Side-chain replacements in a minibinder for PxpB

The target was the bacterial 5-oxoprolinase subunit PxpB.

Target sequence: MLIPKQINEGFSIYSLCEYALTVSFGETISDHASYRINRLRKLLEQQPFTGFRSAVPAYTSLSAFFDPIEVHQSTLIGHSCFEKVSNYITDLESTPHKGTEQNNREITIPVCYEGDFGPDLNEVAAVHHMDVQEVIHLHTEAIYNVHMIGFVPGFAYLGGLPKALATPRKKSPRVQIPSGSIGIAGVQTGIYSLDTPGGWQIIGRTPLVMFDAQRKAPSLLSSGDRVTFERISAEEFEFHAKRSKP

Starting minibinder sequence: YRPNFNFDPTTGDNHFKGFAELVKREFEAVSEDDREMFIMTLELIKNYFLKYDKKLAKKFEKVIKELLQ

Backbone model:
Amino acid sequence: MLIPKQINEGFSIYSLCEYALTVSFGETISDHASYRINRLRKLLEQQPFTGFRSAVPAYTSLSAFFDPIEVHQSTLIGHSCFEKVSNYITDLESTPHKGTEQNNREITIPVCYEGDFGPDLNEVAAVHHMDVQEVIHLHTEAIYNVHMIGFVPGFAYLGGLPKALATPRKKSPRVQIPSGSIGIAGVQTGIYSLDTPGGWQIIGRTPLVMFDAQRKAPSLLSSGDRVTFERISAEEFEFHAKRSKP
Amino acid sequence: YRPNFNFDPTTGDNHFKGFAELVKREFEAVSEDDREMFIMTLELIKNYFLKYDKKLAKKFEKVIKELLQ
Repeated sequence: MLIPKQINEGFSIYSLCEYALTVSFGETISDHASYRINRLRKLLEQQPFTGFRSAVPAYTSLSAFFDPIEVHQSTLIGHSCFEKVSNYITDLESTPHKGTEQNNREITIPVCYEGDFGPDLNEVAAVHHMDVQEVIHLHTEAIYNVHMIGFVPGFAYLGGLPKALATPRKKSPRVQIPSGSIGIAGVQTGIYSLDTPGGWQIIGRTPLVMFDAQRKAPSLLSSGDRVTFERISAEEFEFHAKRSKP
Repeated sequence: YRPNFNFDPTTGDNHFKGFAELVKREFEAVSEDDREMFIMTLELIKNYFLKYDKKLAKKFEKVIKELLQ
């Protein structure tokens, strides 16, 4: 057996390397998977095993990192570090907790959909046989959940996009997308946190700073946050942008 | 396919080491065409941190170098 793996009810655990393993909750991105991932991350942070260092969420999994020497020397039950940590995590998952009490922050993100703030808005509307106002209405009326803050620091991936707005990625990505840009890619919507290249359909932009390395909490959003978008004018965008200056 | 795992700059060296492992695995899994974009994105993240956390920027630089080898 080249890679240790443990299969359980509703999740599996496999070795990533000597100091890490991954807990997979399936292959489908969903609110349910996101909930389980965030719950397990919080539990590990509140009740760490000997040698625990950190946990990294992804769309459908959580990777746990640990000191293999401390785990090996610990009293955890198991014949290997993988076994010891896997057993600990399995016990956490099988134990009932009061943990439906998530901090469900509700955050309203101001978005300007005008002109160059949303360069793909007309195309998204046309593909769906809608006018622009219908696209904006559907996008702002929905309530979104932050599934994950991604690889690009502060980049928020949101679930809850109305099916009517689902639009494939652009065939040719833009070389540079301004931070704060609101995009659609397939069934997802999200917010660019840094000026990066990207292929998402850009329909608007927020003046809020999504990631600031000097802020106490660098990412504005966190997994589990509930988000709504509120339409603003270009004039309101400029006003908010001045107030968001460091 | 885009990397979809979290990076938290407030964590220590063990988190970055594990994050770097996830980065390497994803880089090997994406198509040759997507690898250039992947590297460009890592470079942009490194350049962002050059202003705020020189040690972290150097860690990103090392990861990029390893991927290009």

All structures and binding effects described here were computed rather than measured, and would need experiments to confirm them.

1. The first trial was L42R, in the binder's second helix, where Leu42 rested against the target's Phe151. As a result of this replacement, a great deal of predicted affinity was lost, and the starting design remained the parent, the best design so far on which the next trial was built. The variant could not be placed reliably on the target, so its contacts were unknown. A likely explanation is that arginine brought a charge, which needs water or a polar partner, to a spot suited to a hydrocarbon side chain.

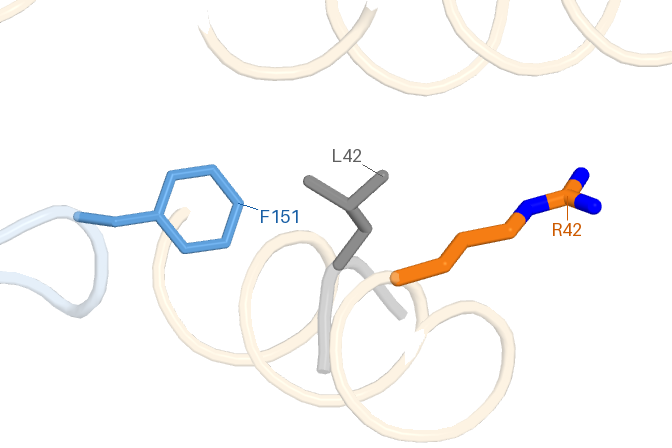
L42R laid onto the parent's pose near target Phe151, with the old side chain in gray, the new one in orange and the target residue in blue. Throughout, dashed lines are the polar contacts of just the one model drawn; only those that persist from model to model count as bonds in the text.

2. F7A trimmed Phe7, a residue in the binder's opening loop whose ring lay against the target's Pro153. Relative to the parent, it made the design a poorer predicted binder, and it was dropped. Ala7 had no consistent contact with the target, and the binder settled in a different pose. Aromatic rings pair well with the nonpolar face of proline, and a lone methyl group probably could not reach far enough to do the same job.

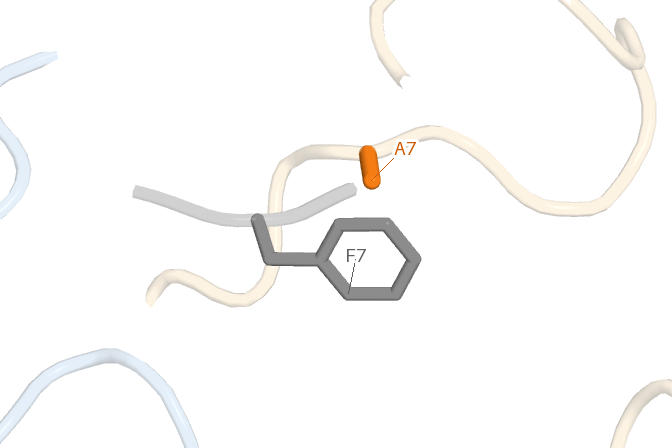
F7A, with the parent laid onto the new pose and no target residue near enough to draw.

3. N6S changed the neighboring binder residue, Asn6, which touched the target's Pro57, shared a backbone hydrogen bond with it and also bonded to the backbone of target Ile149. This replacement helped predicted binding, and the variant became the parent. Ser6 kept all of those interactions and added packing against target Met148, while the binder's Arg25 gained a hydrogen bond to the backbone of target Leu16. The smaller serine may have fitted more comfortably here while still offering a polar group.

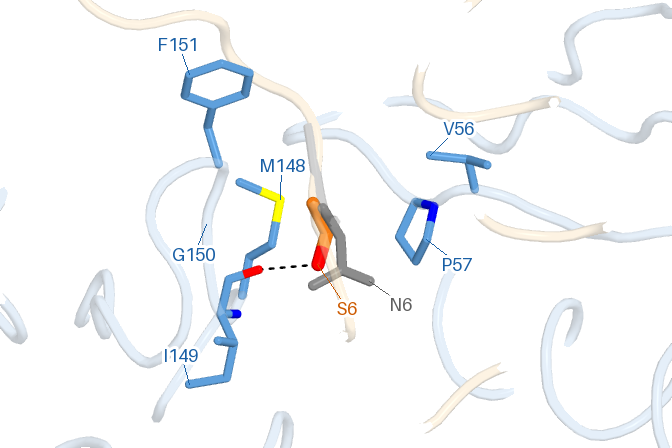
N6S among target residues including Pro57, Met148 and Ile149.

4. F5D put an acid in place of the binder's Phe5, a loop residue that packed against target Ala58 and Phe151 and made a backbone hydrogen bond with the latter. It was expected to weaken binding severely, so the parent stayed. Asp5 held no lasting contact, the pose shifted, and the binder's Pro3 and Asn4 let go of target Phe151 and Tyr59, respectively. A carboxylate is costly to strip of water, and placing one on this nonpolar patch probably loosened the adjoining loop.

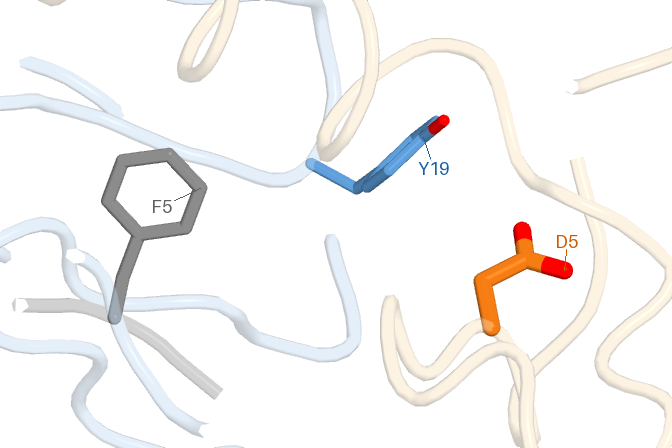
F5D near target Tyr19, with the parent laid onto the new pose.

5. F7Q replaced the binder's Phe7, which in this parent both lay against target Pro153 and formed a backbone hydrogen bond with target Gly150. The computed outcome, with the parent as the point of comparison, was a large loss, and the replacement was not kept. Gln7 found no stable partner, and the binder adopted another pose. Glutamine has more reach than alanine, so its failure suggested that the position needed a broad, flat, nonpolar surface as well as length.

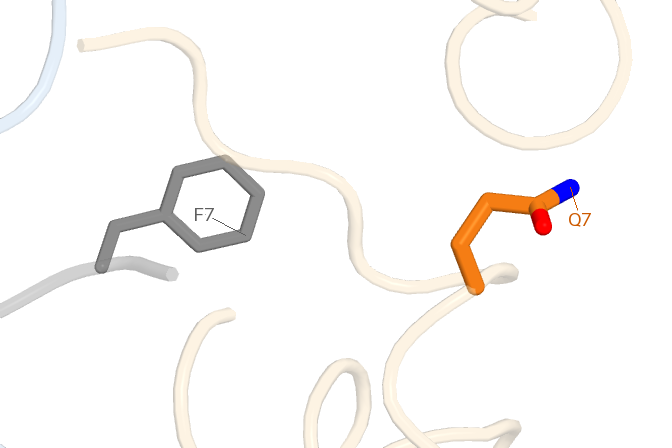
F7Q, with the parent superimposed on the new pose and no target residue within drawing distance.

6. G18V+F49Y altered both binder helices. Gly18, in the first, only grazed target Ser54, Val56 and Phe65, while Phe49, in the second, sat against target Pro153, Phe211 and Ala213. With these replacements, the complex was predicted to form less readily, and neither was carried forward. Val18 reached target Tyr19 and Phe65, and Tyr49 kept Pro153 and Phe211 but not Ala213. New packing appeared elsewhere too, yet the binder's Asn4 and Ser6 lost their backbone hydrogen bonds with target Tyr59 and Pro57. Added bulk may have disturbed the seating of the loop, though the trial could not show which replacement was responsible.

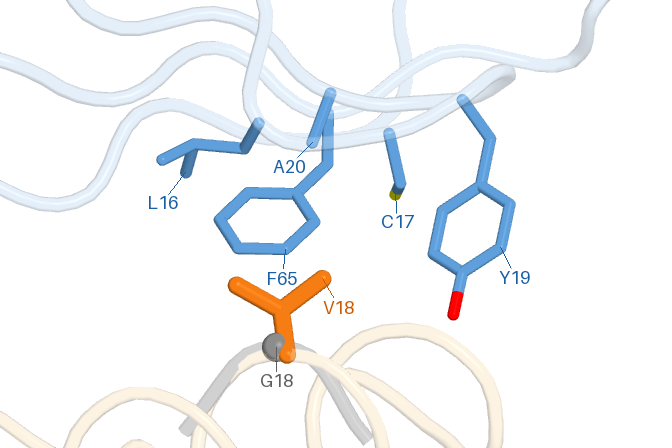
G18V near target residues including Tyr19 and Phe65, with the parent laid onto the new pose.

7. F7A was tried again, now on the parent carrying Ser6, where the binder's Phe7 touched target Pro153 and bonded through its backbone to target Gly150. As a result, predicted affinity fell sharply, and Phe7 stayed. This time the modelling gave no trustworthy arrangement of the two proteins. Together with the earlier alanine and glutamine variants, the result suggested that the ring helped hold the loop in place.

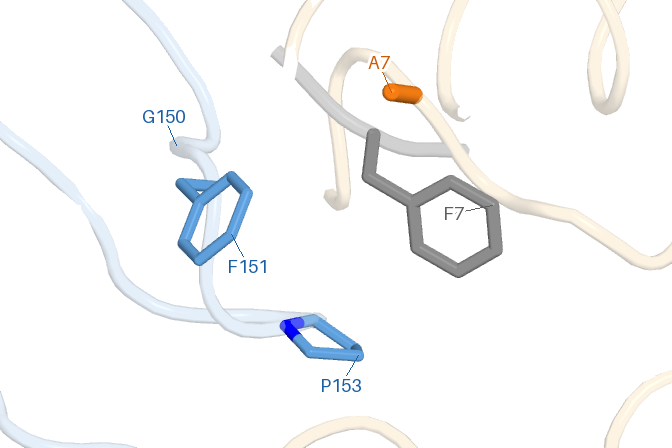
F7A laid onto the parent's pose beside target Gly150, Phe151 and Pro153.

8. S6R exchanged the binder's Ser6, which nestled against target Pro57 and Met148 and hydrogen-bonded to the backbones of Pro57 and Ile149. Relative to the parent, the variant was a far poorer binder in the prediction and was set aside. No dependable pose emerged from which to read new contacts. Since serine had outranked asparagine, and arginine fared much worse, the site probably had little room, although the added charge could also have mattered.

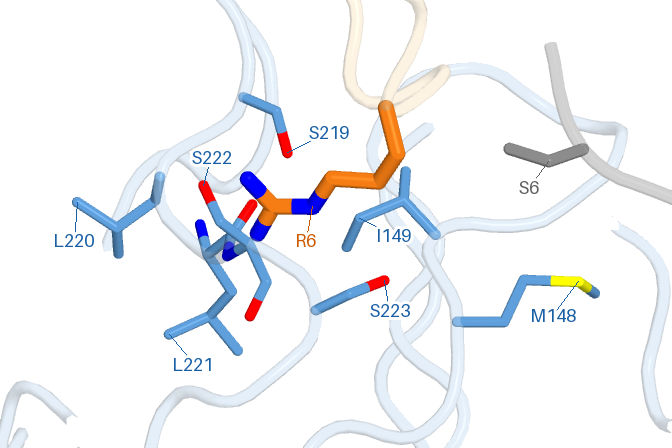
S6R laid onto the parent's pose, with target Met148, Ile149 and the stretch from Ser219 to Ser223.

9. F5V placed valine at the binder's Phe5, which contacted target Ala58 and Phe151 and paired with the backbone of Phe151. It helped modelled binding, and this variant, carrying Val5 and Ser6, became the parent. Val5 kept the backbone hydrogen bond but gave up the ring's packing. The binder's Asn4 traded its backbone-to-backbone bond with target Tyr59 for another hydrogen bond to that residue's backbone, and binder Met37 picked up target Pro173. The contacts alone did not explain the gain. Valine is nonpolar, unlike aspartate, and its branched shape favors an extended backbone, which may have suited the pairing with the target.

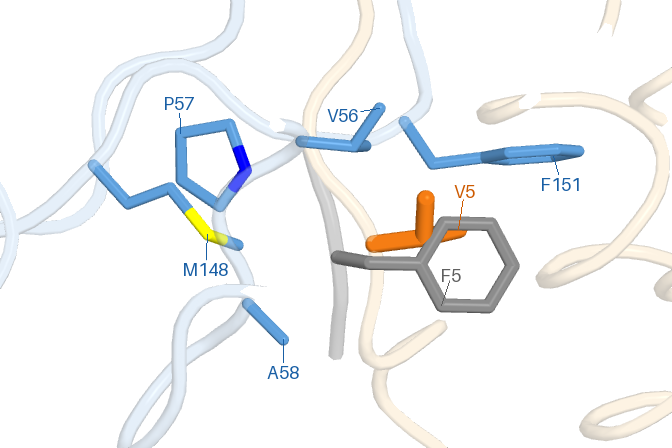
F5V among target Val56, Pro57, Ala58, Met148 and Phe151.

10. Y1E+V5F changed the binder's Tyr1, which only brushed target Arg169, and Val5, which shared a backbone hydrogen bond with target Phe151. The pair was expected to weaken binding greatly and was discarded. Glu1 made no persistent contact, so no steady salt bridge to Arg169 formed. Phe5 recovered its packing against Ala58 and Phe151, but the binder's Arg2 and Asn4 lost hydrogen bonds to target Gln188 and the Tyr59 backbone, respectively. Undoing the previous trial plausibly explained part of the loss, and its size hinted that Glu1 contributed as well.

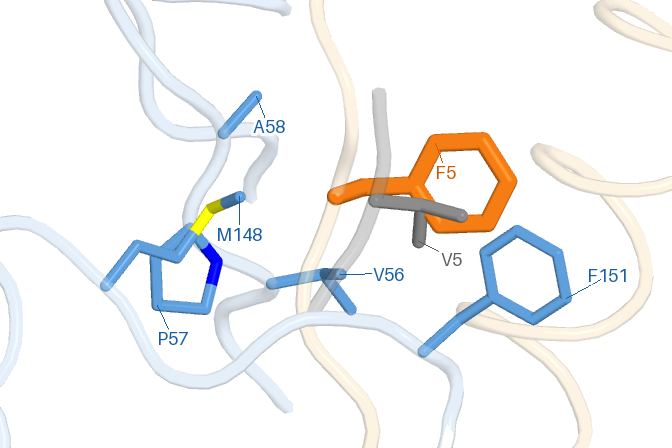
V5F with nearby target residues, including Ala58 and Phe151.

11. H15V+E21M made the binder's first helix more hydrophobic at His15, which touched target Ser54, and Glu21, which leaned on target Phe65. Compared with the parent, the computed outcome was a loss, and both replacements were left behind. Val15 still touched Ser54, while Met21 spread across target Leu16, Cys17, Tyr19 and Phe65. In the binder's loop, Pro9 gained target Pro218 and Phe7 lost target Phe151. These contacts gave no clear cause, but wider nonpolar coverage was evidently not enough to improve the prediction.

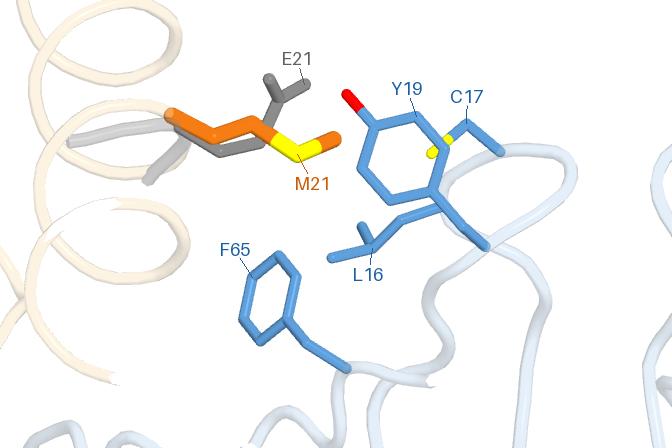
E21M beside target Leu16, Cys17, Tyr19 and Phe65.

12. T11K+L44S replaced the binder's Thr11, a loop residue with no regular target contact, and Leu44, which lay against target Thr196 and Pro197 from the second helix. With this pair, the complex was predicted to form more readily, and the variant became the parent. Lys11 formed a salt bridge with target Glu45, although it also came near the positive charge of target Arg41. Ser44 kept only Thr196, and the binder's Pro9 gained contact with target Pro153. The new charge pair was a plausible source of the gain, but neither replacement was tested alone, so neither could take the credit.

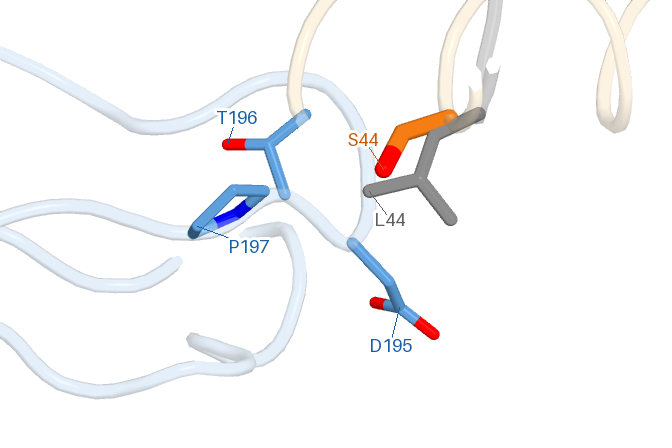
L44S next to target Asp195, Thr196 and Pro197.

13. R2M+M40L changed the binder's Arg2, in the loop against target Tyr157, and Met40, in the second helix against target Val175 and Pro197. Predicted affinity was neither appreciably gained nor lost as a result, and the parent was retained. Met2 touched target Phe155 as well as Tyr157, whereas Leu40 only skimmed Pro197. A small gain at one site might have offset a small loss at the other, or both positions might simply have been tolerant.

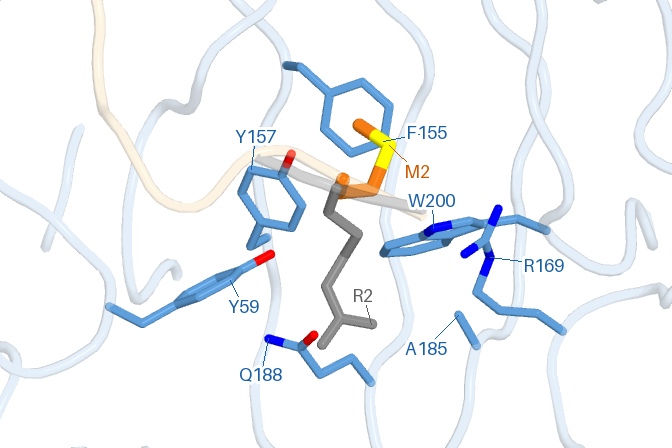
R2M among target residues including Phe155, Tyr157 and Arg169.

14. R2Q changed only the binder's Arg2, the residue resting on target Tyr157. Relative to the parent, it gave a roughly equivalent predicted binder and was not adopted. Gln2 contacted target Phe155 and Tyr157, just as methionine had. The positive charge therefore seemed dispensable, perhaps because all of these side chains could lay a flexible carbon stem against the target's aromatic surface.

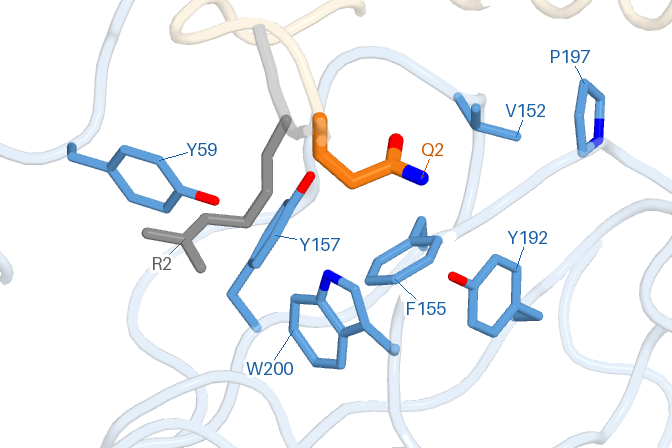
R2Q with surrounding target residues, including Phe155, Tyr157 and Trp200.

15. F7Y+Y52H exchanged two binder rings. Phe7 lay on target Pro153 and bonded to the Gly150 backbone, while Tyr52, in the second helix, touched target Ala213 and Gln214. The pair made little difference to modelled binding, and the parent stood. Tyr7 preserved both interactions of the phenylalanine, and His52 kept Ala213 while its backbone hydrogen-bonded to Gln214. Set beside the alanine and glutamine results, this supported the idea that an aromatic ring was what position 7 required.

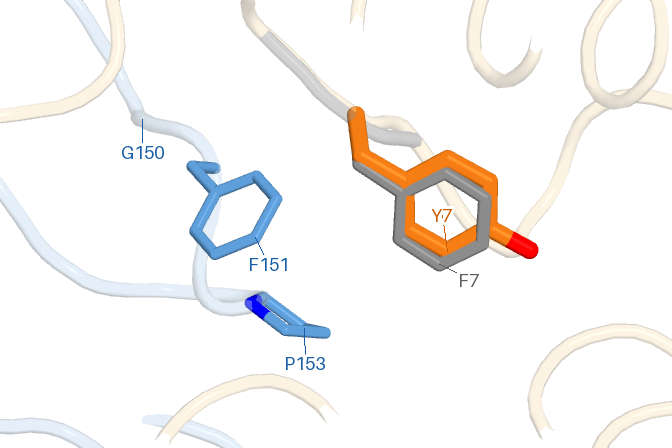
F7Y alongside target Gly150, Phe151 and Pro153.

16. M40H put histidine in place of the binder's Met40, which spanned target Val175 and Pro197. It was expected to leave binding about as it was, and the parent was unchanged. His40 kept the contact with Pro197 but not the one with Val175. The earlier leucine variant had also given up Val175 without an evident penalty, so that contact probably contributed little.

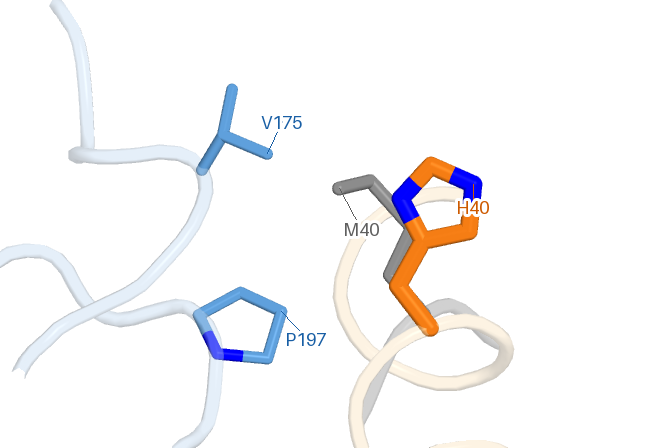
M40H near target Val175 and Pro197.

17. L22F+M37W enlarged a residue in each binder helix. Leu22 fitted against target Val56, Ser63 and Phe65, and Met37 against target Pro173 and Pro197. With the parent as the point of comparison, the predicted outcome was a loss, and the pair was not kept. Trp37 held both prolines and added target Val175, and binder Lys17 reached target Tyr19, but Phe22 had no sustained contact. The binder's Ser6 also lost its backbone bond with target Pro57 and its packing against Pro57 and Met148. Phenylalanine may have fitted poorly in the leucine's place, though an effect of the tryptophan could not be excluded.

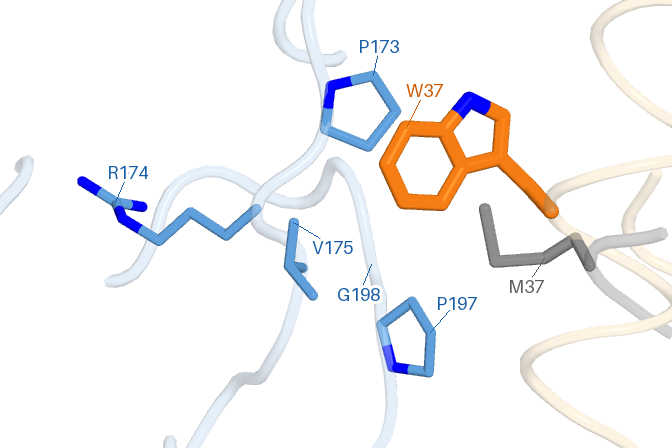
M37W beside target residues including Pro173, Val175 and Pro197.

The best design overall was the one from trial 12, carrying F5V+N6S+T11K+L44S. It ranked far above the starting design in predicted binding, and its interface was modelled with confidence.

Final sequence: YRPNVSFDPTKGDNHFKGFAELVKREFEAVSEDDREMFIMTLESIKNYFLKYDKKLAKKFEKVIKELLQ

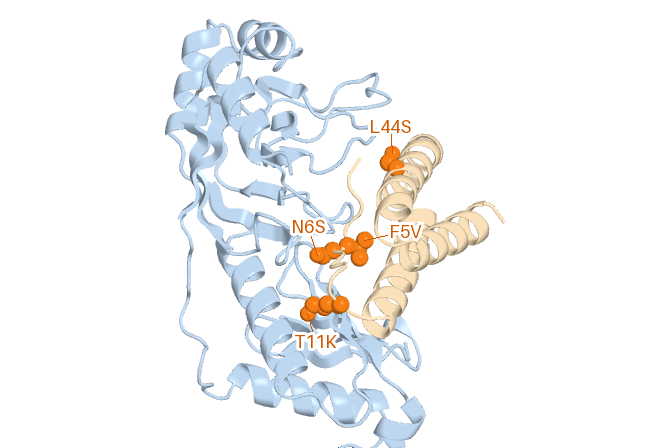
The whole final complex, with the target in pale blue, the binder in pale orange and the side chains that differ from the start as orange spheres.

The predictions favored a binder whose opening loop lay closely along the target, with binder residues 4 to 7 hydrogen-bonding to the backbones of target Tyr59, Pro57 and Ile149 through Phe151. Within that loop, they preferred a compact nonpolar valine at position 5, a small polar serine at 6 and an aromatic ring at 7, facing target Pro153. Lysine at binder position 11, within reach of target Glu45, and serine at 44 were favored as a pair.

Around the loop, the preferred design covered target Phe151 with hydrophobic helix residues, including Phe19, Val23, Leu42 and Ile45. Its Leu22 met target Val56 and Phe65, and its Tyr48 and Phe49 met target Phe211, although of all these binder residues only Leu42 was tested alone. Binder positions 2, 40 and 52 appeared more forgiving. The predictions argued against aspartate at 5, arginine at 6 or 42, and removal of the ring at 7, and against extra packing wherever it came at the cost of the loop's hydrogen bonds to the target backbone.